# Nanobody substitutions against a molybdopterin synthase sulfur carrier subunit

The target is the molybdopterin synthase sulfur carrier subunit of an unclassified member of the Euryarchaeota, or possibly one domain of it. The binder is a 124-residue nanobody.

Target: MRVTVRLMGPYKRAAGIDGDVALDVREPTLGGVLEALAERFPEAGRKLRRSRGKIDPAVWVVLNDAVLRGATPAHAVKDGDRIAFVPIVGGGLR

Starting design: QVQLQESGGGLVQAGGSLRLSCAASEHTFGINVMGWFRQAPGKEREFVAAILLRYDFTYYADSVKGRFTISRDNAKRTQYLQMSSLKPEDTAVYYCAAARSSGDFLDADNVDYWGQGTQVTVSS

In silico complex, binder last:
């Protein structure tokens, strides 16, 4: 399946991209999106994840313009979904 | 010290539109996120929409996605909430909000500055 990903700030710089990126994702979850992202952009993928594939707590996930509170790698995604990884600004990991 | 002033509230029929404005009266030093919360009678204040100022990136509560649009005019230190396809359940007092940290801005307890609120009433 195919999704569109937007990276911002340090993740955008690590990937070296200008604009959104389309990814082919095998597992239909946020974990599958992160895995596909890490395969194509290893540095950005590394910055977005913690051990065991967990999402960095300094990042919010926005799915189709709506924020996902408490997003986990198990969260389902669908073909054509738009995902943004939004860095926390001006604060710590909270 | 930042002071926030809302305007544009009022009475509108279901299916109608309103545009809310929020002006910051002075210095926005250290403000990284601005947005809107709302509070209906008997309910807690809930997140509606936000804009991250550094990235000019917007995000919304699921209940208003596709109907509401947040924007801002940097030159005027003003943000706007365009509300379309309004429903009776959108009836609430709408509060302009700002914070120094974007972390957990979804929680009203993490907002640093509030406006006084403006009433929006959607009649059926």
């Amino acid at each position: 399946m195919r999704v569109t990903v937007r990276l911002m700030g340090p993740y955008k710089r690590a990937a070296g991209i200008d604009g959104d990126v389309a990814l082919d994702v095998r597992e239909p979850t946020l974990g599958g999106v992160l895995e596909a992202l890490a395969e194509r952009f290893p540095e950005a993928g590394r910055k977005l994840r913690r051990s065991r594939g967990k999402i960095d707590p300094a990042v919010w996930v926005v799915l189709n313009d709506a924020v996902l509170r408490g997003a986990t790698p198990a969260h389902a995604v669908k073909d054509g979904d738009r995902i943004a990884f939004v860095p926390i600004v001006g604060g710590g990991l909270r | 010290q930042v002071q926030l002033q809302e305007s544009g509230g009022g009475l509108v029929q279901a299916g109608g539109s309103l545009r809310l404005s929020c002006a910051a009266s002075e210095h926005t030093f250290g403000i990284n996120v601005m947005g809107w919360f709302r509070q209906a009678p008997g309910k807690e204040r809930e997140f509606v929409a936000a804009i991250l100022l550094r990235y000019d990136f917007t995000y919304y509560a699921d209940s208003v996605k596709g109907r509401f649009t947040i924007s801002r005019d940097n030159a005027k230190r003003t943000q706007y909430l365009q509300m379309s396809s309004l429903k009776p359940e959108d009836t609430a007092v709408y509060y302009c909000a700002a914070a120094r940290s974007s972390g957990d801005f979804l929680d009203a307890d993490n907002v640093d500055y509030w406006g006084q609120g403006t009433q929006v009433t959607v009649s059926s």

Every structure and binding change here comes from computation, not measurement. Numbering runs sequentially along each chain, without antibody conventions.

In the starting design, the binder's CDR2 covers a largely hydrophobic patch: L52 rests on target V86, Y55 on G9, P87 and V89, F57 on R6, M8, V62, A84 and V86, and Y59 on W60, V62 and V67. Framework Y60 pairs backbone to backbone with target D65 and V67, while D62 and K65 touch A66. In CDR3, S102 hydrogen-bonds to the backbone of target V89, which CDR1's N32 also touches, and L106 lies against W60, V67 and R69.

Each variant is compared with the baseline, the best design so far.

## S102R

Q: What does S102R do in CDR3?

A: The variant is expected to be a weaker binder. The serine's hydrogen bonds tie this loop to target V89, whereas with arginine no reliable pose emerges, leaving the cause uncertain. The starting design remains the baseline.

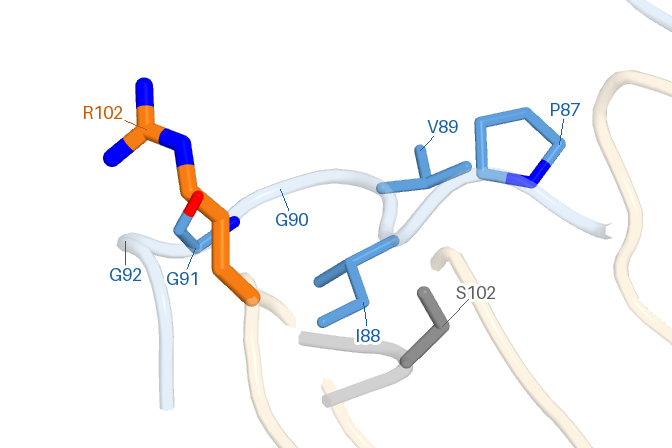
S102R, overlaid on the earlier pose near target P87 to G92, with the old side chain gray, the new one orange and target residues blue. In every panel, a dashed line is a polar contact in that particular model; the discussion ignores those that don't recur across predictions.

## Y55L+Y59M

Q: How does CDR2 fare with Y55L+Y59M?

A: The pair brings a large predicted gain and becomes the baseline. L55 keeps target P87 and exchanges G9 and V89 for M8, while M59 retains the tyrosine's partners W60, V62 and V67. Elsewhere, binder L52 shifts from V86 to W60, F47 reaches V67, Y60 settles against D65, and N32 leaves V89. Slimmer nonpolar side chains may seat better here, though neither substitution can be credited alone.

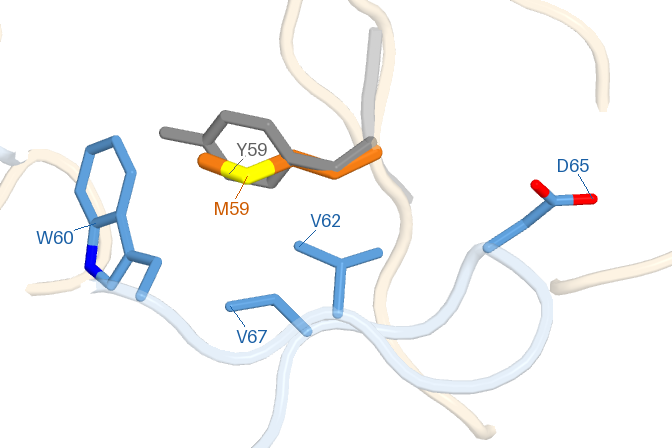
Y59M beside target W60, V62, D65 and V67.

## F105M

Q: What follows from F105M in CDR3?

A: It comes out behind in the prediction and is dropped. F105 rests on target W60, but methionine finds no lasting partner, although binder N32 regains V89. A flat ring probably suits the tryptophan better than a flexible chain does.

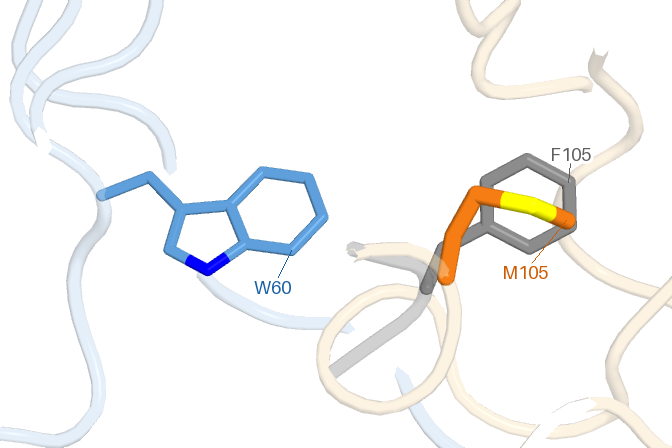
F105M near target W60.

## L106Q

Q: How does L106Q affect CDR3?

A: The predicted loss is large, so the baseline stands. L106 nestles against target W60, V67 and R69, with a backbone hydrogen bond to R69. The glutamine variant cannot be placed with confidence; a polar amide plausibly suits this greasy spot poorly.

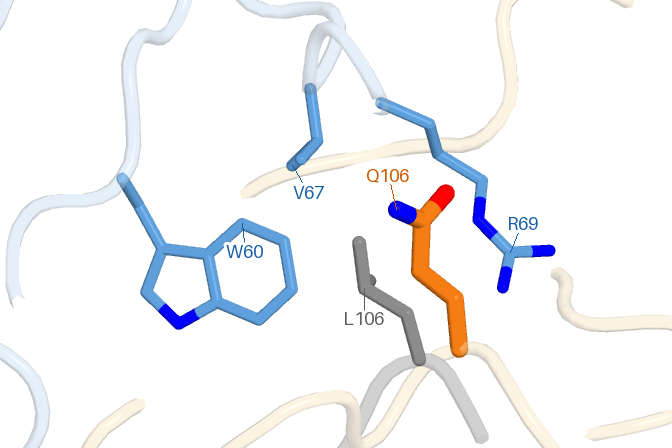
L106Q with target W60, V67 and R69.

## S101A+F105L

Q: What about S101A+F105L, both in CDR3?

A: This variant falls far behind in the prediction and is set aside. Alanine lacks the hydroxyl that bonds S101 to the backbone of target V89, and touches G92 instead. Binder S102 also loses its backbone pairing with V89, while L105 still meets W60. The lost bonds may matter, but the two substitutions' effects cannot be separated.

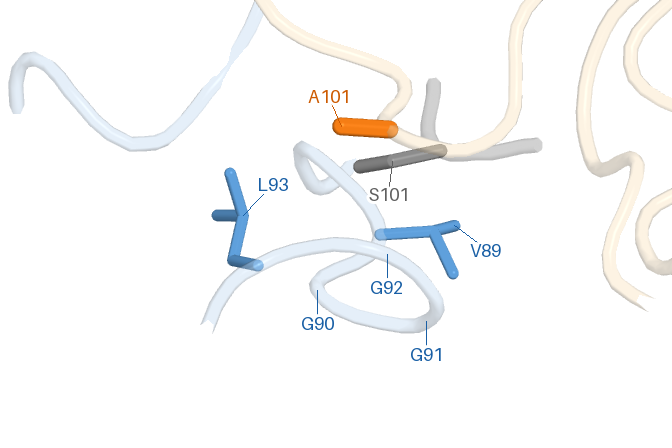
S101A alongside target V89 to L93.

## S102R with L55 and M59

Q: What does S102R do on the current baseline?

A: Here it is expected to be a stronger binder, and it is carried forward. Like the serine, R102 touches target W60, but it replaces the bonds to V89 with one to the backbone of P87. Binder L55 lets go of P87. Since the same substitution lost earlier, its value appears to depend on the altered CDR2.

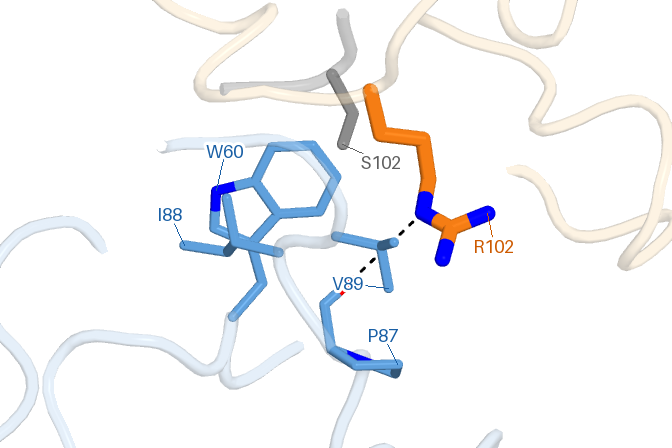
S102R among target W60, P87, I88 and V89.

## F57Q

Q: How does F57Q play out in CDR2?

A: A much weaker binder is predicted, and F57 stays. The ring covers target M8, V62, A84 and V86. Glutamine keeps M8 and hydrogen-bonds to R6, which seems poor compensation for uncovering the rest of this hydrophobic strand surface.

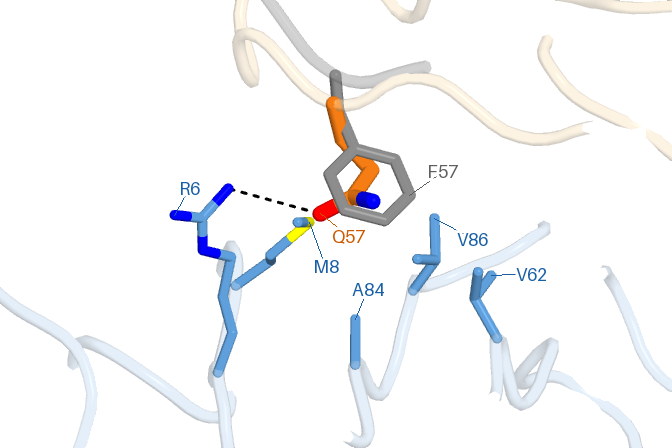
F57Q facing target R6, M8, V62, A84 and V86.

## R102V

Q: What is the effect of R102V?

A: It brings a large predicted loss, leaving the baseline unchanged. Valine's short side chain cannot donate arginine's hydrogen bond to target P87 and may reach W60 poorly. Without a dependable pose, that explanation is tentative.

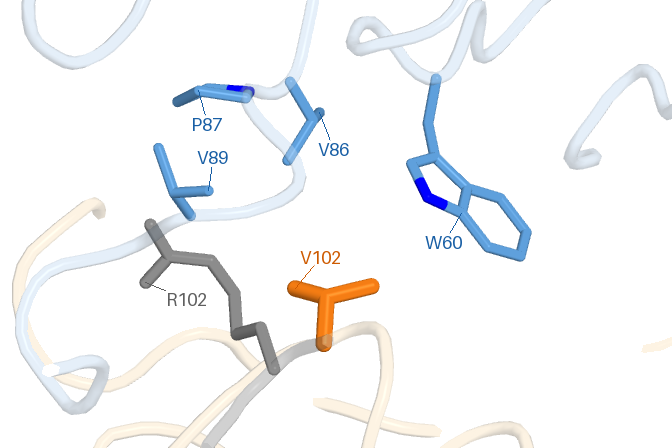
R102V near target W60, V86, P87 and V89.

## F57L+R102P

Q: Where does F57L+R102P land?

A: It comes out far behind in the prediction and is discarded. Leucine offers less surface for the patch around target M8 and V62, and proline removes the donor to P87 while stiffening CDR3. No convincing pose results, and either substitution could be responsible.

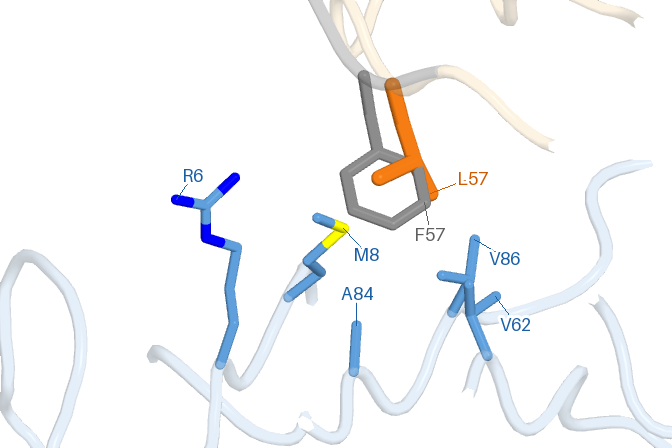
F57L over target R6, M8, V62, A84 and V86.

## N110S

Q: What happens with N110S in CDR3?

A: Predicted binding is essentially unchanged, and the baseline keeps N110. Neither side chain holds a persistent contact with the target, which fits the neutral result.

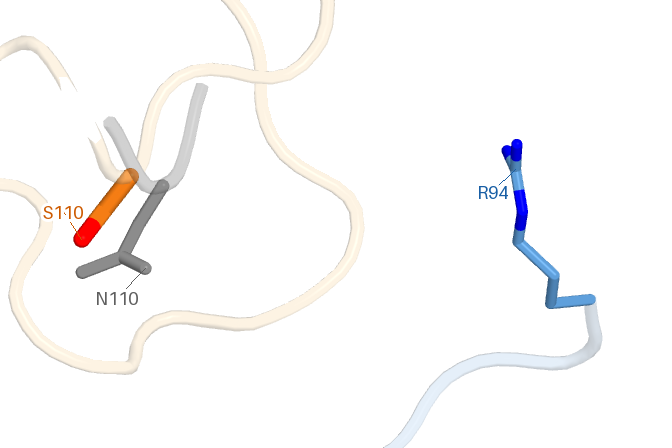
N110S with target R94.

## L106F

Q: How does L106F compare?

A: It is expected to be a much weaker binder, so leucine remains. Phenylalanine still touches target W60, V67 and R69, but the backbone bond to R69 disappears and binder M59 loses V67. The larger ring may crowd the site, suggesting that shape matters as well as hydrophobicity.

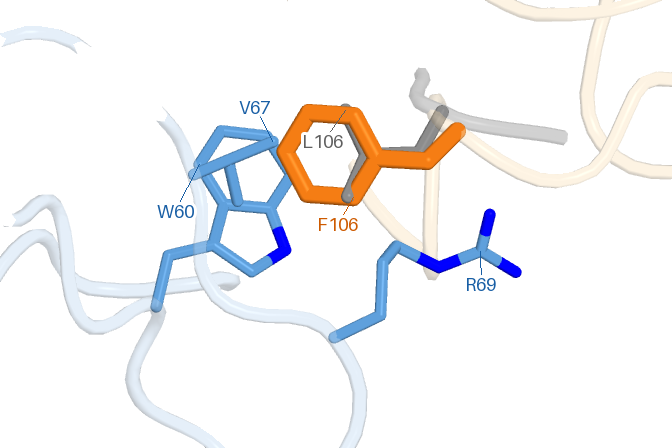
L106F against target W60, V67 and R69.

## L52M

Q: What does L52M do in CDR2?

A: The result is a predicted loss, and L52 is retained. Methionine keeps leucine's contact with target W60 and adds V86, so the contacts do not explain the decline.

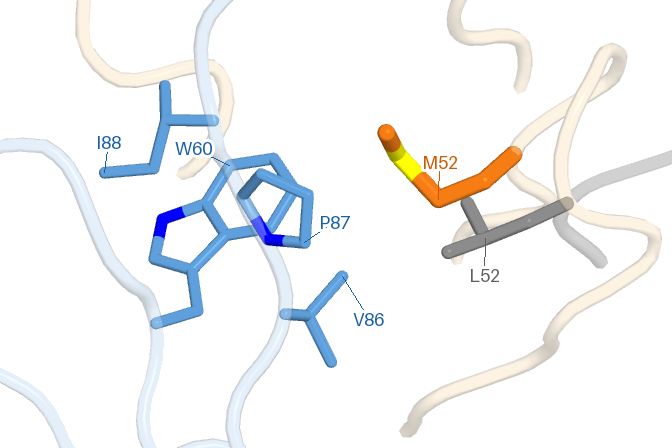
L52M near target W60, V86, P87 and I88.

## L106P

Q: What comes of L106P?

A: The variant trails far behind in the prediction and is not kept. Its placement is uncertain, but proline lacks both a backbone NH and leucine's reach, so it probably cannot reproduce the fit against target W60, V67 and R69.

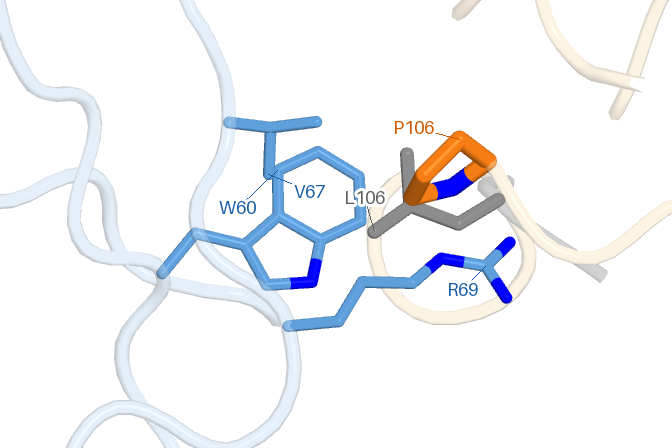
L106P beside target W60, V67 and R69.

## R102M

Q: How does R102M fare?

A: A large loss is predicted, and arginine stays. Methionine is also long but cannot donate a side-chain hydrogen bond to target P87. Length alone seems insufficient, though no trustworthy pose is available to check this.

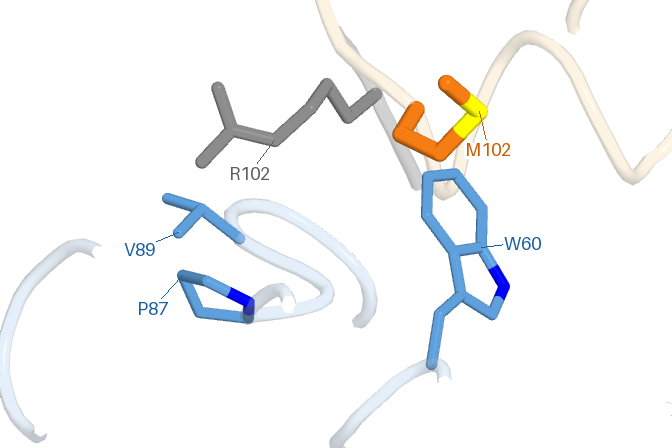
R102M, overlaid on the earlier pose, with target W60, P87 and V89.

## S101G

Q: What does S101G change in CDR3?

A: It comes out far ahead in the prediction and becomes the baseline. By this stage S101 only grazes target G90 and L93, whereas G101 forms a backbone-to-backbone hydrogen bond with G90. Binder D104 also comes to rest on W60 and I88. Glycine's flexibility and lack of a side chain probably let the loop settle closer.

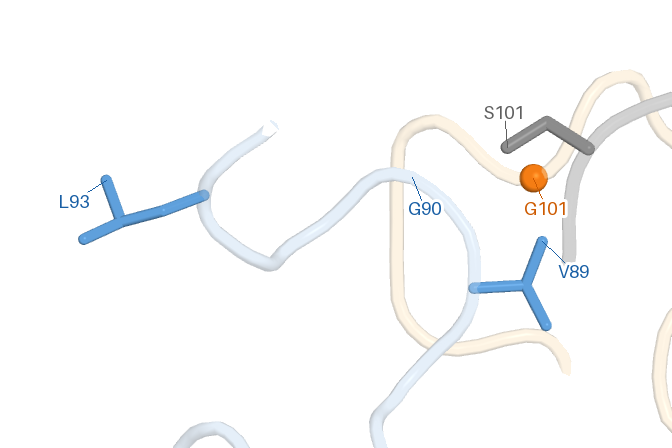
S101G next to target V89, G90 and L93.

## R102Y

Q: With G101 present, what does R102Y do?

A: The variant is expected to bind far more weakly and is dropped. In this baseline R102 merely brushes target V89, while tyrosine lies against R94 and hydrogen-bonds to it. These added contacts do not account for the loss.

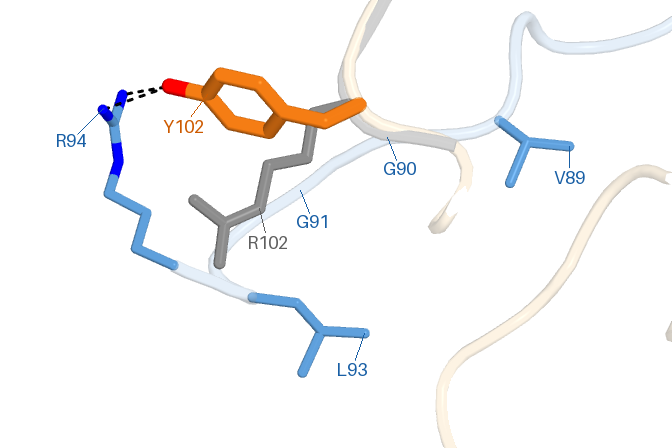
R102Y near target V89, G90, G91, L93 and R94.

## The resulting design

The best design carries Y55L+Y59M+S101G+S102R. It is predicted to bind far more strongly than the starting design, and its modelled interface is confident.

Final sequence: QVQLQESGGGLVQAGGSLRLSCAASEHTFGINVMGWFRQAPGKEREFVAAILLRLDFTMYADSVKGRFTISRDNAKRTQYLQMSSLKPEDTAVYYCAAARGRGDFLDADNVDYWGQGTQVTVSS

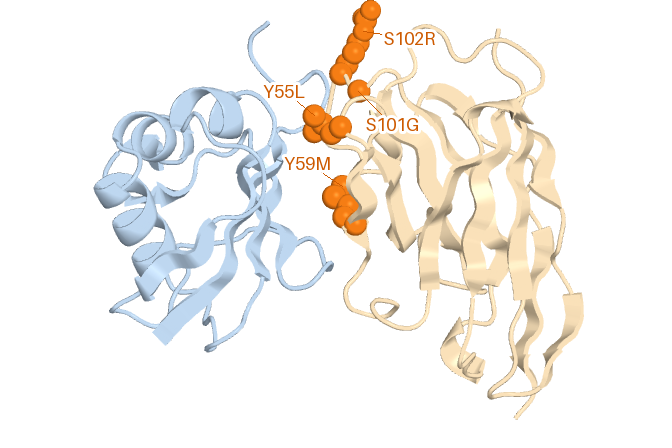
The final complex, with the target pale blue, the binder pale orange and side chains that differ from the start as orange spheres.

## What this target wants

The predictions favor nonpolar cover for the target's strands. Binder F57 spans M8, V62, A84 and V86, with L55 on M8 and M59 on W60, V62 and V67; the last two are supported only as a pair. Target W60 is the hub, also met by binder L52, D104, F105 and L106. Leucine is favored at 106 and 52, and an aromatic ring at 57 and 105.

Backbone hydrogen bonds complete the modelled interface: binder Y60 with target D65 and V67, L106 with R69, and G101 with G90, where having no side chain seems to help. Arginine is favored at 102 once CDR2 carries L55 and M59, although its slight final contact leaves the reason open.

The predictions disfavor glutamine at 57 or 106, phenylalanine or proline at 106, methionine at 52 or 105, and valine, methionine or tyrosine at 102. They also caution against judging a substitution by added contacts alone, or apart from the design that carries it.